# Tuning an antibody against a PemK/MazF family toxin

The target is a type II toxin-antitoxin system PemK/MazF family toxin from Chloroflexota.

Target sequence: MVSLVARHSGAERLTMVGDIVILPFPYADSADAKPRPTVLLADVGNGRYADWIVCPVTTSKIPHLRAIPISPADLLAGSLDPDSKVRPDRLATLAESRFGNTVARLTDAKLAEILAAVRSQF

Starting antibody Fv, with heavy (HC) and light (LC) chains each numbered sequentially: VH: EVQLVESGGGLVQPGGSLRLSCAASGFSISDVRMHWVRQAPGKGLEWVAEFDYRFGTTYYADSVKGRFTISADTSKNTAYLQMNSLRAEDTAVYYCARSVDRRDGVNLGYVIDYWGQGTLVTVSS VL: DIQMTQSPSSLSASVGDRVTITCRASQSIMGLLAWYQQKPGKAPKLLIYSASTLESGVPSRFSGSRSGTDFTLTISSLQPEDFATYYCQQSFSPPYTFGQGTKVEIK

In silico complex, binder last:
Amino acid sequence: MVSLVARHSGAERLTMVGDIVILPFPYADSADAKPRPTVLLADVGNGRYADWIVCPVTTSKIPHLRAIPISPADLLAGSLDPDSKVRPDRLATLAESRFGNTVARLTDAKLAEILAAVRSQF
Amino acid sequence: EVQLVESGGGLVQPGGSLRLSCAASGFSISDVRMHWVRQAPGKGLEWVAEFDYRFGTTYYADSVKGRFTISADTSKNTAYLQMNSLRAEDTAVYYCARSVDRRDGVNLGYVIDYWGQGTLVTVSS
Amino acid sequence: DIQMTQSPSSLSASVGDRVTITCRASQSIMGLLAWYQQKPGKAPKLLIYSASTLESGVPSRFSGSRSGTDFTLTISSLQPEDFATYYCQQSFSPPYTFGQGTKVEIK
């Protein structure tokens, strides 16, 4: 009932691709999901369901082969903490109902780089 | 013109219940997030609850979880706060507020931009 | 829960003074901080959101800034109508906690 009433238009949902939102992202090796900045990569809800393919942003100092740094120049809007990097290898599908506030928006160029990195894993 | 009008406050004994109403005009409550924020006499602001009609999602402050329920009726454009098992420390002016998603230029995310006038709840023996 | 530590709890100032109020978050909240003004008997009013963006209709003497988890509200030249209590609020994650408030009084 509620999901059929609350859908966004297709055009509005396309403007959300490349947004970085706060949501409780579950890491595979953690029992707790903590609020983390998370990149919206693809709307997989097909206009009927509010599901997104996402990947997280981290400030971890631990080296990760596939992590992609995000600098202030990579953002059209908002800001992140210093030393932020996206993990394109940590994909998840999460419901839009879990989204918190938007903290940043990526440039088209940085989004394309991240998407290419995601695709390169298959 | 955006307006939020709270009602339903009053005097209640500990352990009692009240239902607060927040009638909205000038916008649809289905397009925003609705909040309740309280202020005890002479004290600061305390966020209480949030409701997002689009997904039916709710969040509560720990001090009220299990006792308070936020809800909405979009046909009346009205948000509600059902308060049960009231305690003396729940005595406060209760404000309803809305937050809107500011997706323009360099600004992002939900921000509370309008507040009602408040309604006083007094919990006393 | 994210704690917002606001300082000072009160201050006295004269018309024309530069006033600075600070708010510190107990963890990163990115730039998701708002400032509100509240006058006695009235509801709070939004001044600044996203740490530094001025709400429409708010005078340009108000400004906000961020350094890490430290946030500052500045009134460059205090006016008579600015005597009020000011609150910060984080909107990073629920519960969306407020600072305890700063009362700005006439000297």

Every structure here is computed rather than measured, as is every call on whether a swap strengthens, weakens or preserves binding.

## 1. Does the HC R54S+F55K variant retain less predicted affinity than the starting design?

Yes, it retains less. In CDR-H2, HC R54 hydrogen-bonds to target H8, while HC F55 rests against target A50, E96 and S97. The serine only grazes target L4 and R7, and the lysine keeps just S97. Losing the ring's broad surface may matter, though the swaps can't be separated here. The starting sequence remains the working design.

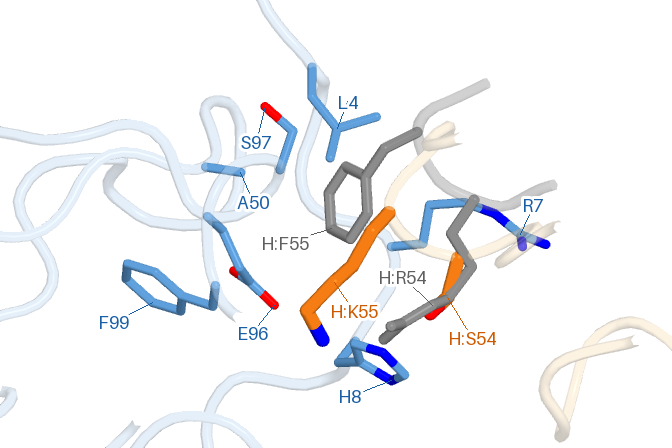
HC R54S+F55K near target H8, E96 and S97, with old side chains in gray, new ones in orange and target residues in blue. Throughout, dashed lines are the polar contacts of just the one model drawn; only those that persist from model to model count as bonds in the text.

## 2. Does HC L108Y leave predicted affinity intact?

Yes, it is about the same. This CDR-H3 leucine sits against target A77, T102, V103 and A104. Tyrosine keeps the first two and trades the others for target R105, while HC R54 loses its bond to target H8. The site seems to accept either bulky side chain, and the swap is not kept.

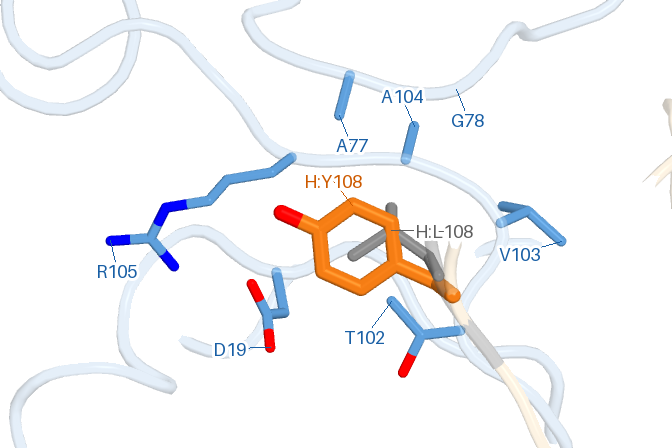
HC L108Y with target A77, T102, V103, A104 and R105.

## 3. What does HC G109N+Y110W do to modelled binding?

It leaves binding roughly unchanged. Both new CDR-H3 side chains lean on target N101, and position 110 keeps its backbone hydrogen bond to that residue. Elsewhere, the bonds from HC R54 to target H8 and from LC R66 to target S79 disappear, perhaps offsetting the extra packing. Neither swap is carried forward.

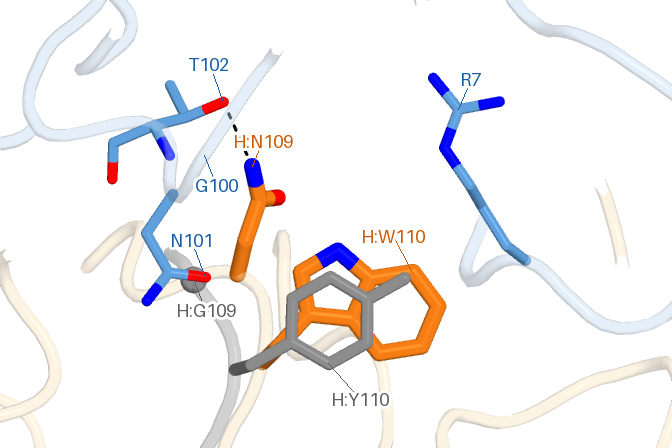
HC G109N+Y110W beside target N101 and T102.

## 4. Is the HC D31S variant predicted to hold less affinity than the working design?

No, it holds about as much. Neither aspartate nor serine makes a lasting contact with the target from this CDR-H1 position, which probably explains why removing the charge matters so little. The aspartate stays.

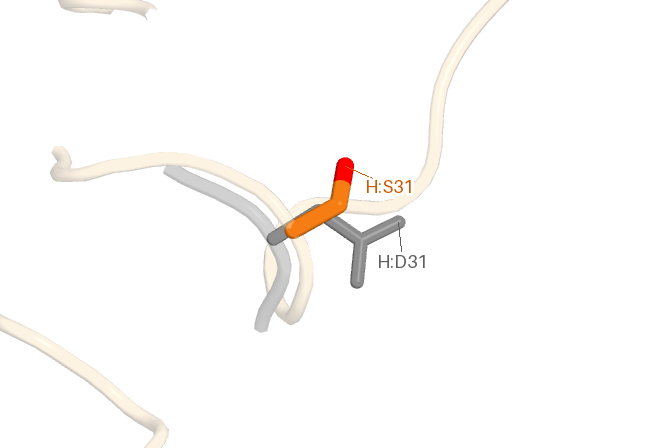
HC D31S, with no target residue close enough to draw.

## 5. Does predicted affinity stay the same with HC V106N?

No, it actually increases. The CDR-H3 valine only brushes target L76 and A77, the asparagine has no stable contact, and the bond from HC R54 to target H8 is lost. The contacts don't explain the gain, although a polar residue may suit a mostly exposed loop position. HC V106N enters the working design.

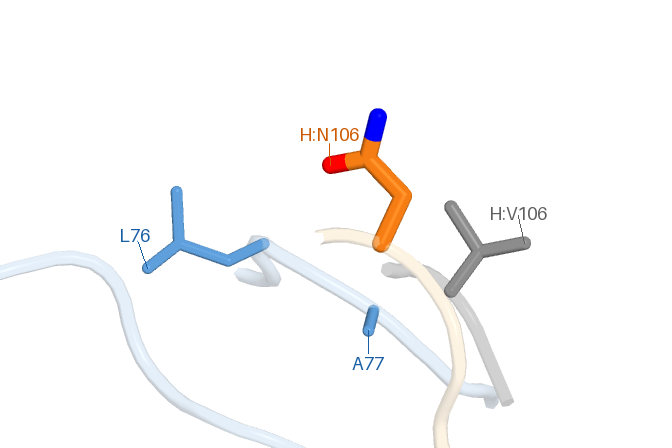
HC V106N near target L76 and A77.

## 6. How does HC F55N + LC Y96A affect predicted binding?

It impairs binding severely. HC F55 packs against target E96 and S97, whereas the small, polar asparagine hardly reaches target V2 and S97. HC R103 also loses a hydrogen bond to target T15.

Both variants that replace HC F55 have now fared worse, suggesting that the ring is useful. But LC Y96, in CDR-L3, could support the loops without touching the target, so it may share the blame. Both swaps are dropped.

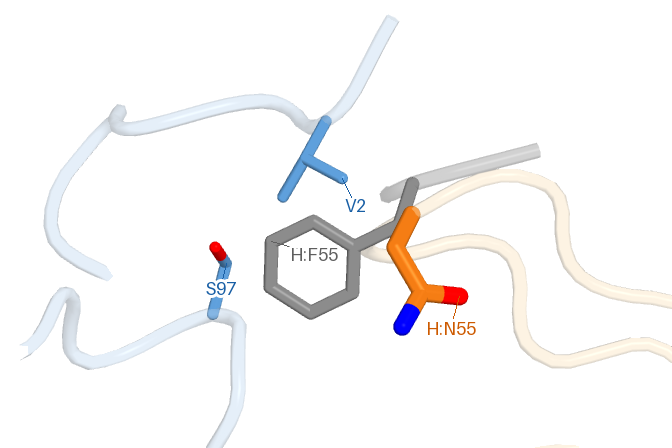
HC F55N near target V2 and S97, with the old binder laid onto the new pose.

## 7. Does the HC G105D variant lose predicted affinity relative to the working design?

Yes, it loses a great deal. The CDR-H3 glycine makes only glancing contact with target R105, and the variant has no reliable pose from which to read new contacts. Aspartate might restrict a bend that glycine allows, or add unwelcome charge beside HC D104. The working design keeps its glycine.

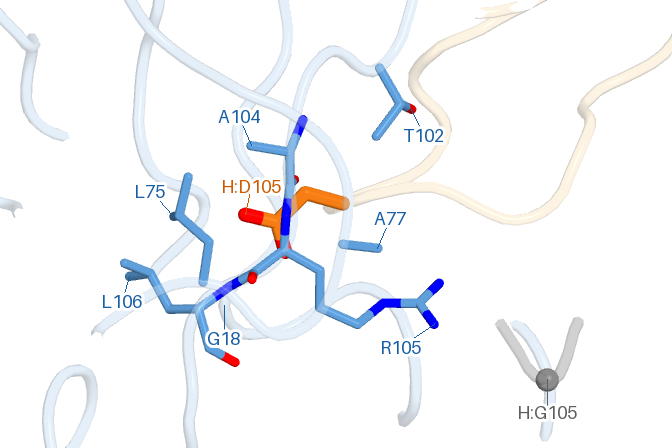
HC G105D near target A77 and R105, with the variant laid onto the earlier design's pose.

## 8. Does HC R54S + LC S93Y leave modelled affinity where it was?

No, affinity rises. In CDR-L3, LC S93 barely reaches target P35. Tyrosine spreads across target I22, P24, P35 and G100 and hydrogen-bonds to the backbone of target R98. A ring with a polar tip suits such a nonpolar patch edged by backbone. HC 54, meanwhile, exchanges packing on target A6 for a hydrogen bond to target R13.

The pose shifts too. HC R33 and Y59 gain bonds to the backbone of target G100 and S97, respectively, and HC F55 moves from target S97 to F99, while HC R103 lets go of target T15. The tyrosine looks like the larger contributor, but it isn't tested alone. Both swaps join the working design.

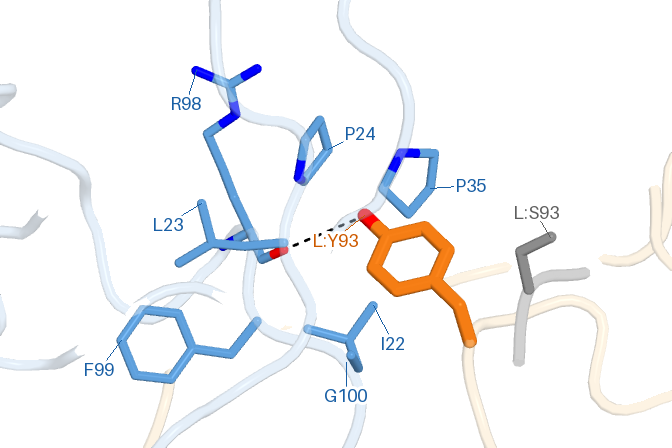
LC S93Y with target I22, P24, P35, R98 and G100.

## 9. What does HC Y110D do to predicted binding?

It weakens binding sharply. The backbone hydrogen bond to target N101 survives, but the ring's packing on that residue goes. HC R33 also loses target G100, and HC F55 loses target F99. Since tryptophan was tolerated here in variant 3, the position seems to want a large aromatic rather than a short acid. The tyrosine stays.

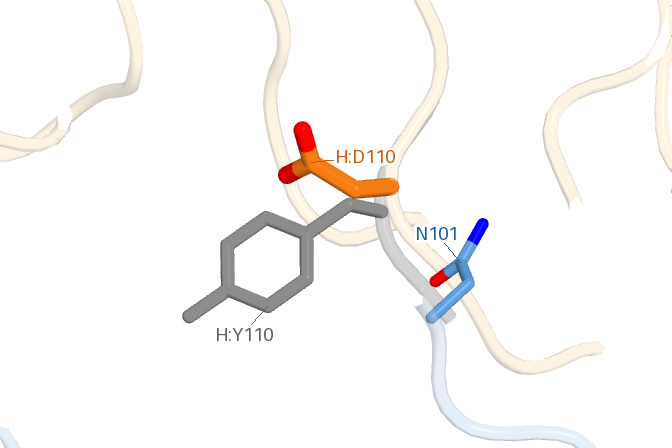
HC Y110D beside target N101.

## 10. Does the HC N106Q + LC F92D variant retain less predicted affinity than the working design?

Yes, far less. In the current pose HC N106 makes a backbone-to-backbone bond with target G78, which glutamine preserves. In CDR-L3, LC F92 lies against target I22 and V103. Aspartate keeps I22 and a backbone bond to target N101 but loses V103. HC F55 also leaves target F99, and HC T57 replaces HC Y59 in bonding to target S97.

Placing a charge against hydrophobic side chains is the likelier problem, though the pairing leaves that unproven. Neither swap is kept.

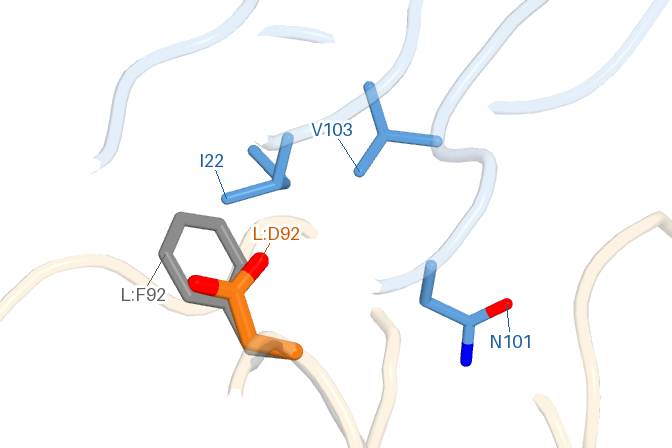
LC F92D with target I22, N101 and V103.

## 11. Does predicted affinity survive HC D101S + LC S28N?

Yes, it is essentially intact. HC D101, in CDR-H3, only skims target R7 and T102, and serine makes no steady contact. In CDR-L1, asparagine hydrogen-bonds to target D81 just as LC S28 does.

As the pose shifts, some contacts go, including the salt bridge from HC R103 to target D19. New packing by HC R103 on target A77 and LC F92 on target P35 may compensate. The working design is unchanged.

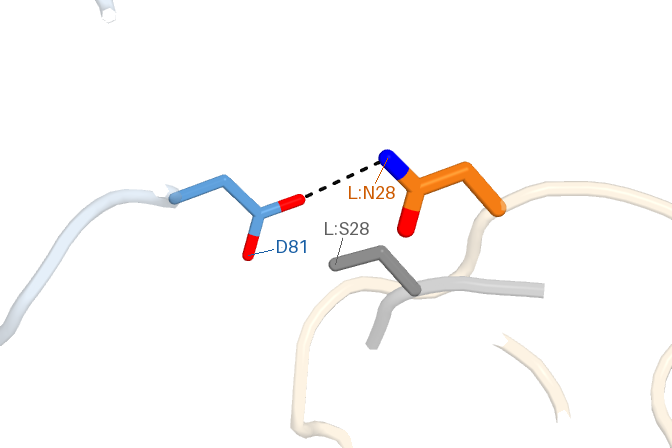
LC S28N beside target D81.

## 12. What happens to modelled binding with HC L108Y + LC Y93S?

It falls steeply. Back as serine, LC 93 touches only target P35, giving up I22, P24, G100 and the bond to R98. HC Y108 keeps most of the leucine's partners but loses target V103. The pose shifts, and the contacts that HC R33, F55 and Y59 gained in variant 8 vanish.

HC L108Y was neutral in the starting design, so removing LC Y93 is the more probable cause. Both swaps are discarded.

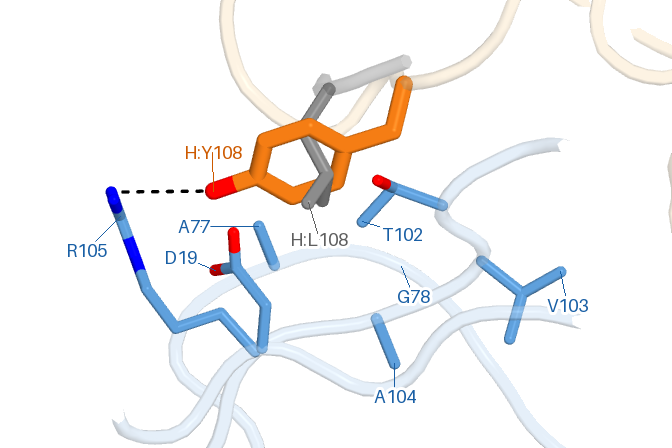
HC L108Y with target A77, T102, V103 and A104.

## 13. Is the LC S28G+F92P variant predicted to bind less tightly than the working design?

Yes, it binds less tightly. Glycine has no side chain to hydrogen-bond with target D81. Proline still bonds to target N101 through the backbone but gives up the ring's packing on target I22 and V103, and the antibody adopts a different pose. Either loss could be responsible, and both original residues stay.

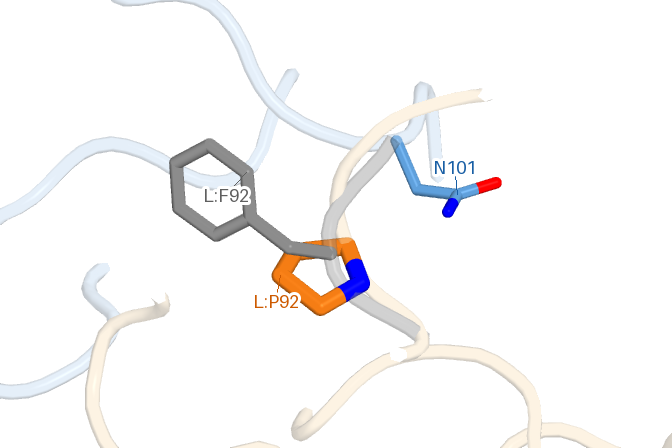
LC F92P beside target N101, with the old binder laid onto the new pose.

## 14. Does HC G105K preserve predicted affinity?

No, affinity drops. The glycine just grazes target A77, while lysine makes a backbone bond to target G78 and HC N106 loses its own. In the shifted pose LC F92 gains target P35, but HC R33 loses target G100 and HC F55 loses target F99. Lysine seems to rearrange the loop without adding a side-chain contact, and the swap is not adopted.

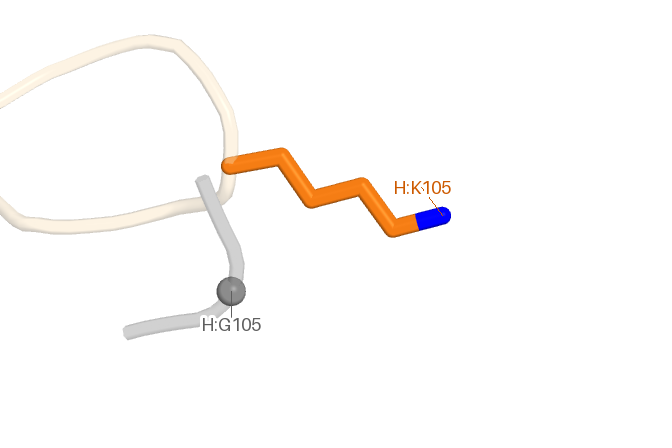
HC G105K, with no target residue close enough to draw.

## 15. What does HC F27L+Y59L do to predicted binding?

It impairs binding. HC Y59, in CDR-H2, hydrogen-bonds to the backbone of target S97, R98 and F99. Leucine still packs against R98 but has no hydroxyl for those bonds, and the contacts of HC R33, F55 and Y110 thin out as well.

The missing hydroxyl is a plausible cause. HC 27, in CDR-H1, has no stable target contact either way, though an effect on loop shape is possible. Neither swap is kept.

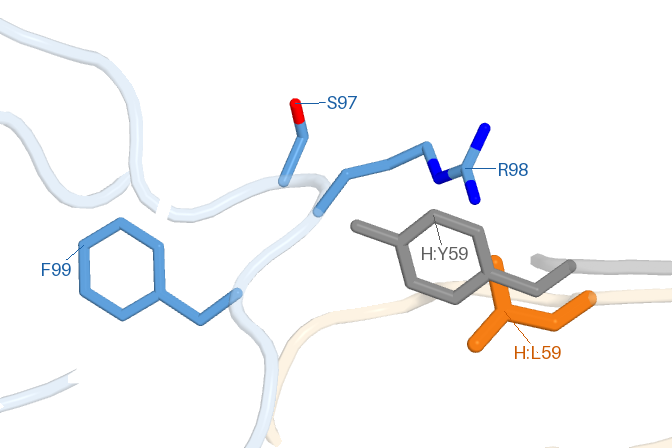
HC Y59L with target S97, R98 and F99.

## 16. Does the HC G105K+L108Y variant retain less predicted affinity than the working design?

No, it holds more. HC K105 has no lasting target contact, and HC Y108 rests on target S79 and V103, leaving the leucine's other partners, A77, T102 and A104. The pose shifts so that HC S54 and F55 pack on target H8, and HC Y59 on target F99. The bonds from HC N106 to target G78 and from LC S28 to target D81 are lost.

The lysine alone was harmful, and the tyrosine alone was neutral in the starting design. Together they may settle CDR-H3 in a way that seats the other loops better. Both are carried forward.

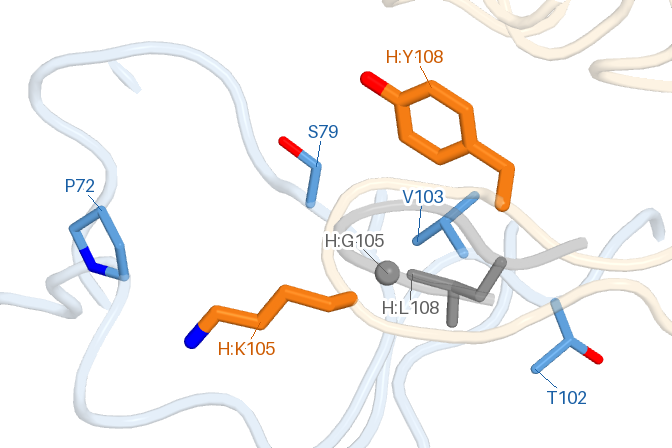
HC G105K+L108Y near target S79, T102 and V103, with the old binder laid onto the new pose.

## What does this target want from a binder?

The best design carries HC R54S+G105K+V106N+L108Y and LC S93Y. It is predicted to bind far better than the start, with a confidently modelled interface.

Final sequence: VH: EVQLVESGGGLVQPGGSLRLSCAASGFSISDVRMHWVRQAPGKGLEWVAEFDYSFGTTYYADSVKGRFTISADTSKNTAYLQMNSLRAEDTAVYYCARSVDRRDKNNYGYVIDYWGQGTLVTVSS VL: DIQMTQSPSSLSASVGDRVTITCRASQSIMGLLAWYQQKPGKAPKLLIYSASTLESGVPSRFSGSRSGTDFTLTISSLQPEDFATYYCQQSFYPPYTFGQGTKVEIK

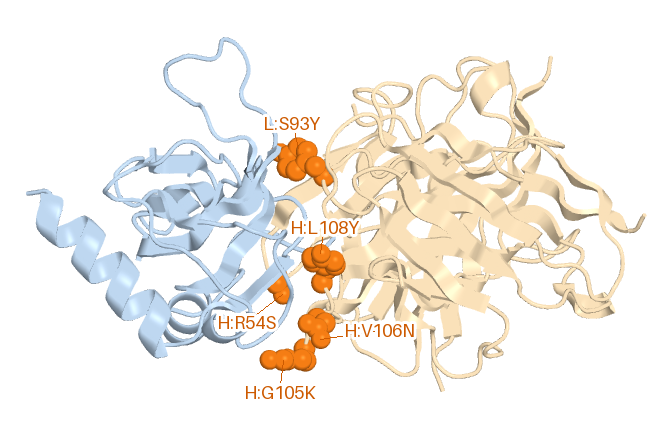
The final complex, with the target in pale blue, the binder in pale orange and side chains that differ from the start as orange spheres.

The predictions favor covering the target's nonpolar surface with large side chains. LC F92 and Y93 lie over the patch around target I22 and P35, while LC M30, LC L32 and HC Y108 gather on target V103. HC F55 supplies a ring against target H8, M16 and E96, and HC 110 appears to need an aromatic beside target N101.

They also favor hydrogen bonds along target S97 to T102. The tyrosines at HC 59 and LC 93 reach the backbone of this stretch, as does HC R33, while the binder's own backbone holds target N101 and T102. Positive charges at HC R103 and LC R66 pair with target D19 and D81, although the D19 bridge can be lost at little apparent cost.

The models argue against aspartate at HC 105 or HC 110 and, less directly, against removing the rings at HC 55, HC 59, LC 92 or LC 93. They prefer asparagine to valine at HC 106, and accept lysine at HC 105 when it comes with tyrosine at HC 108, so swaps in this loop are best judged in combination.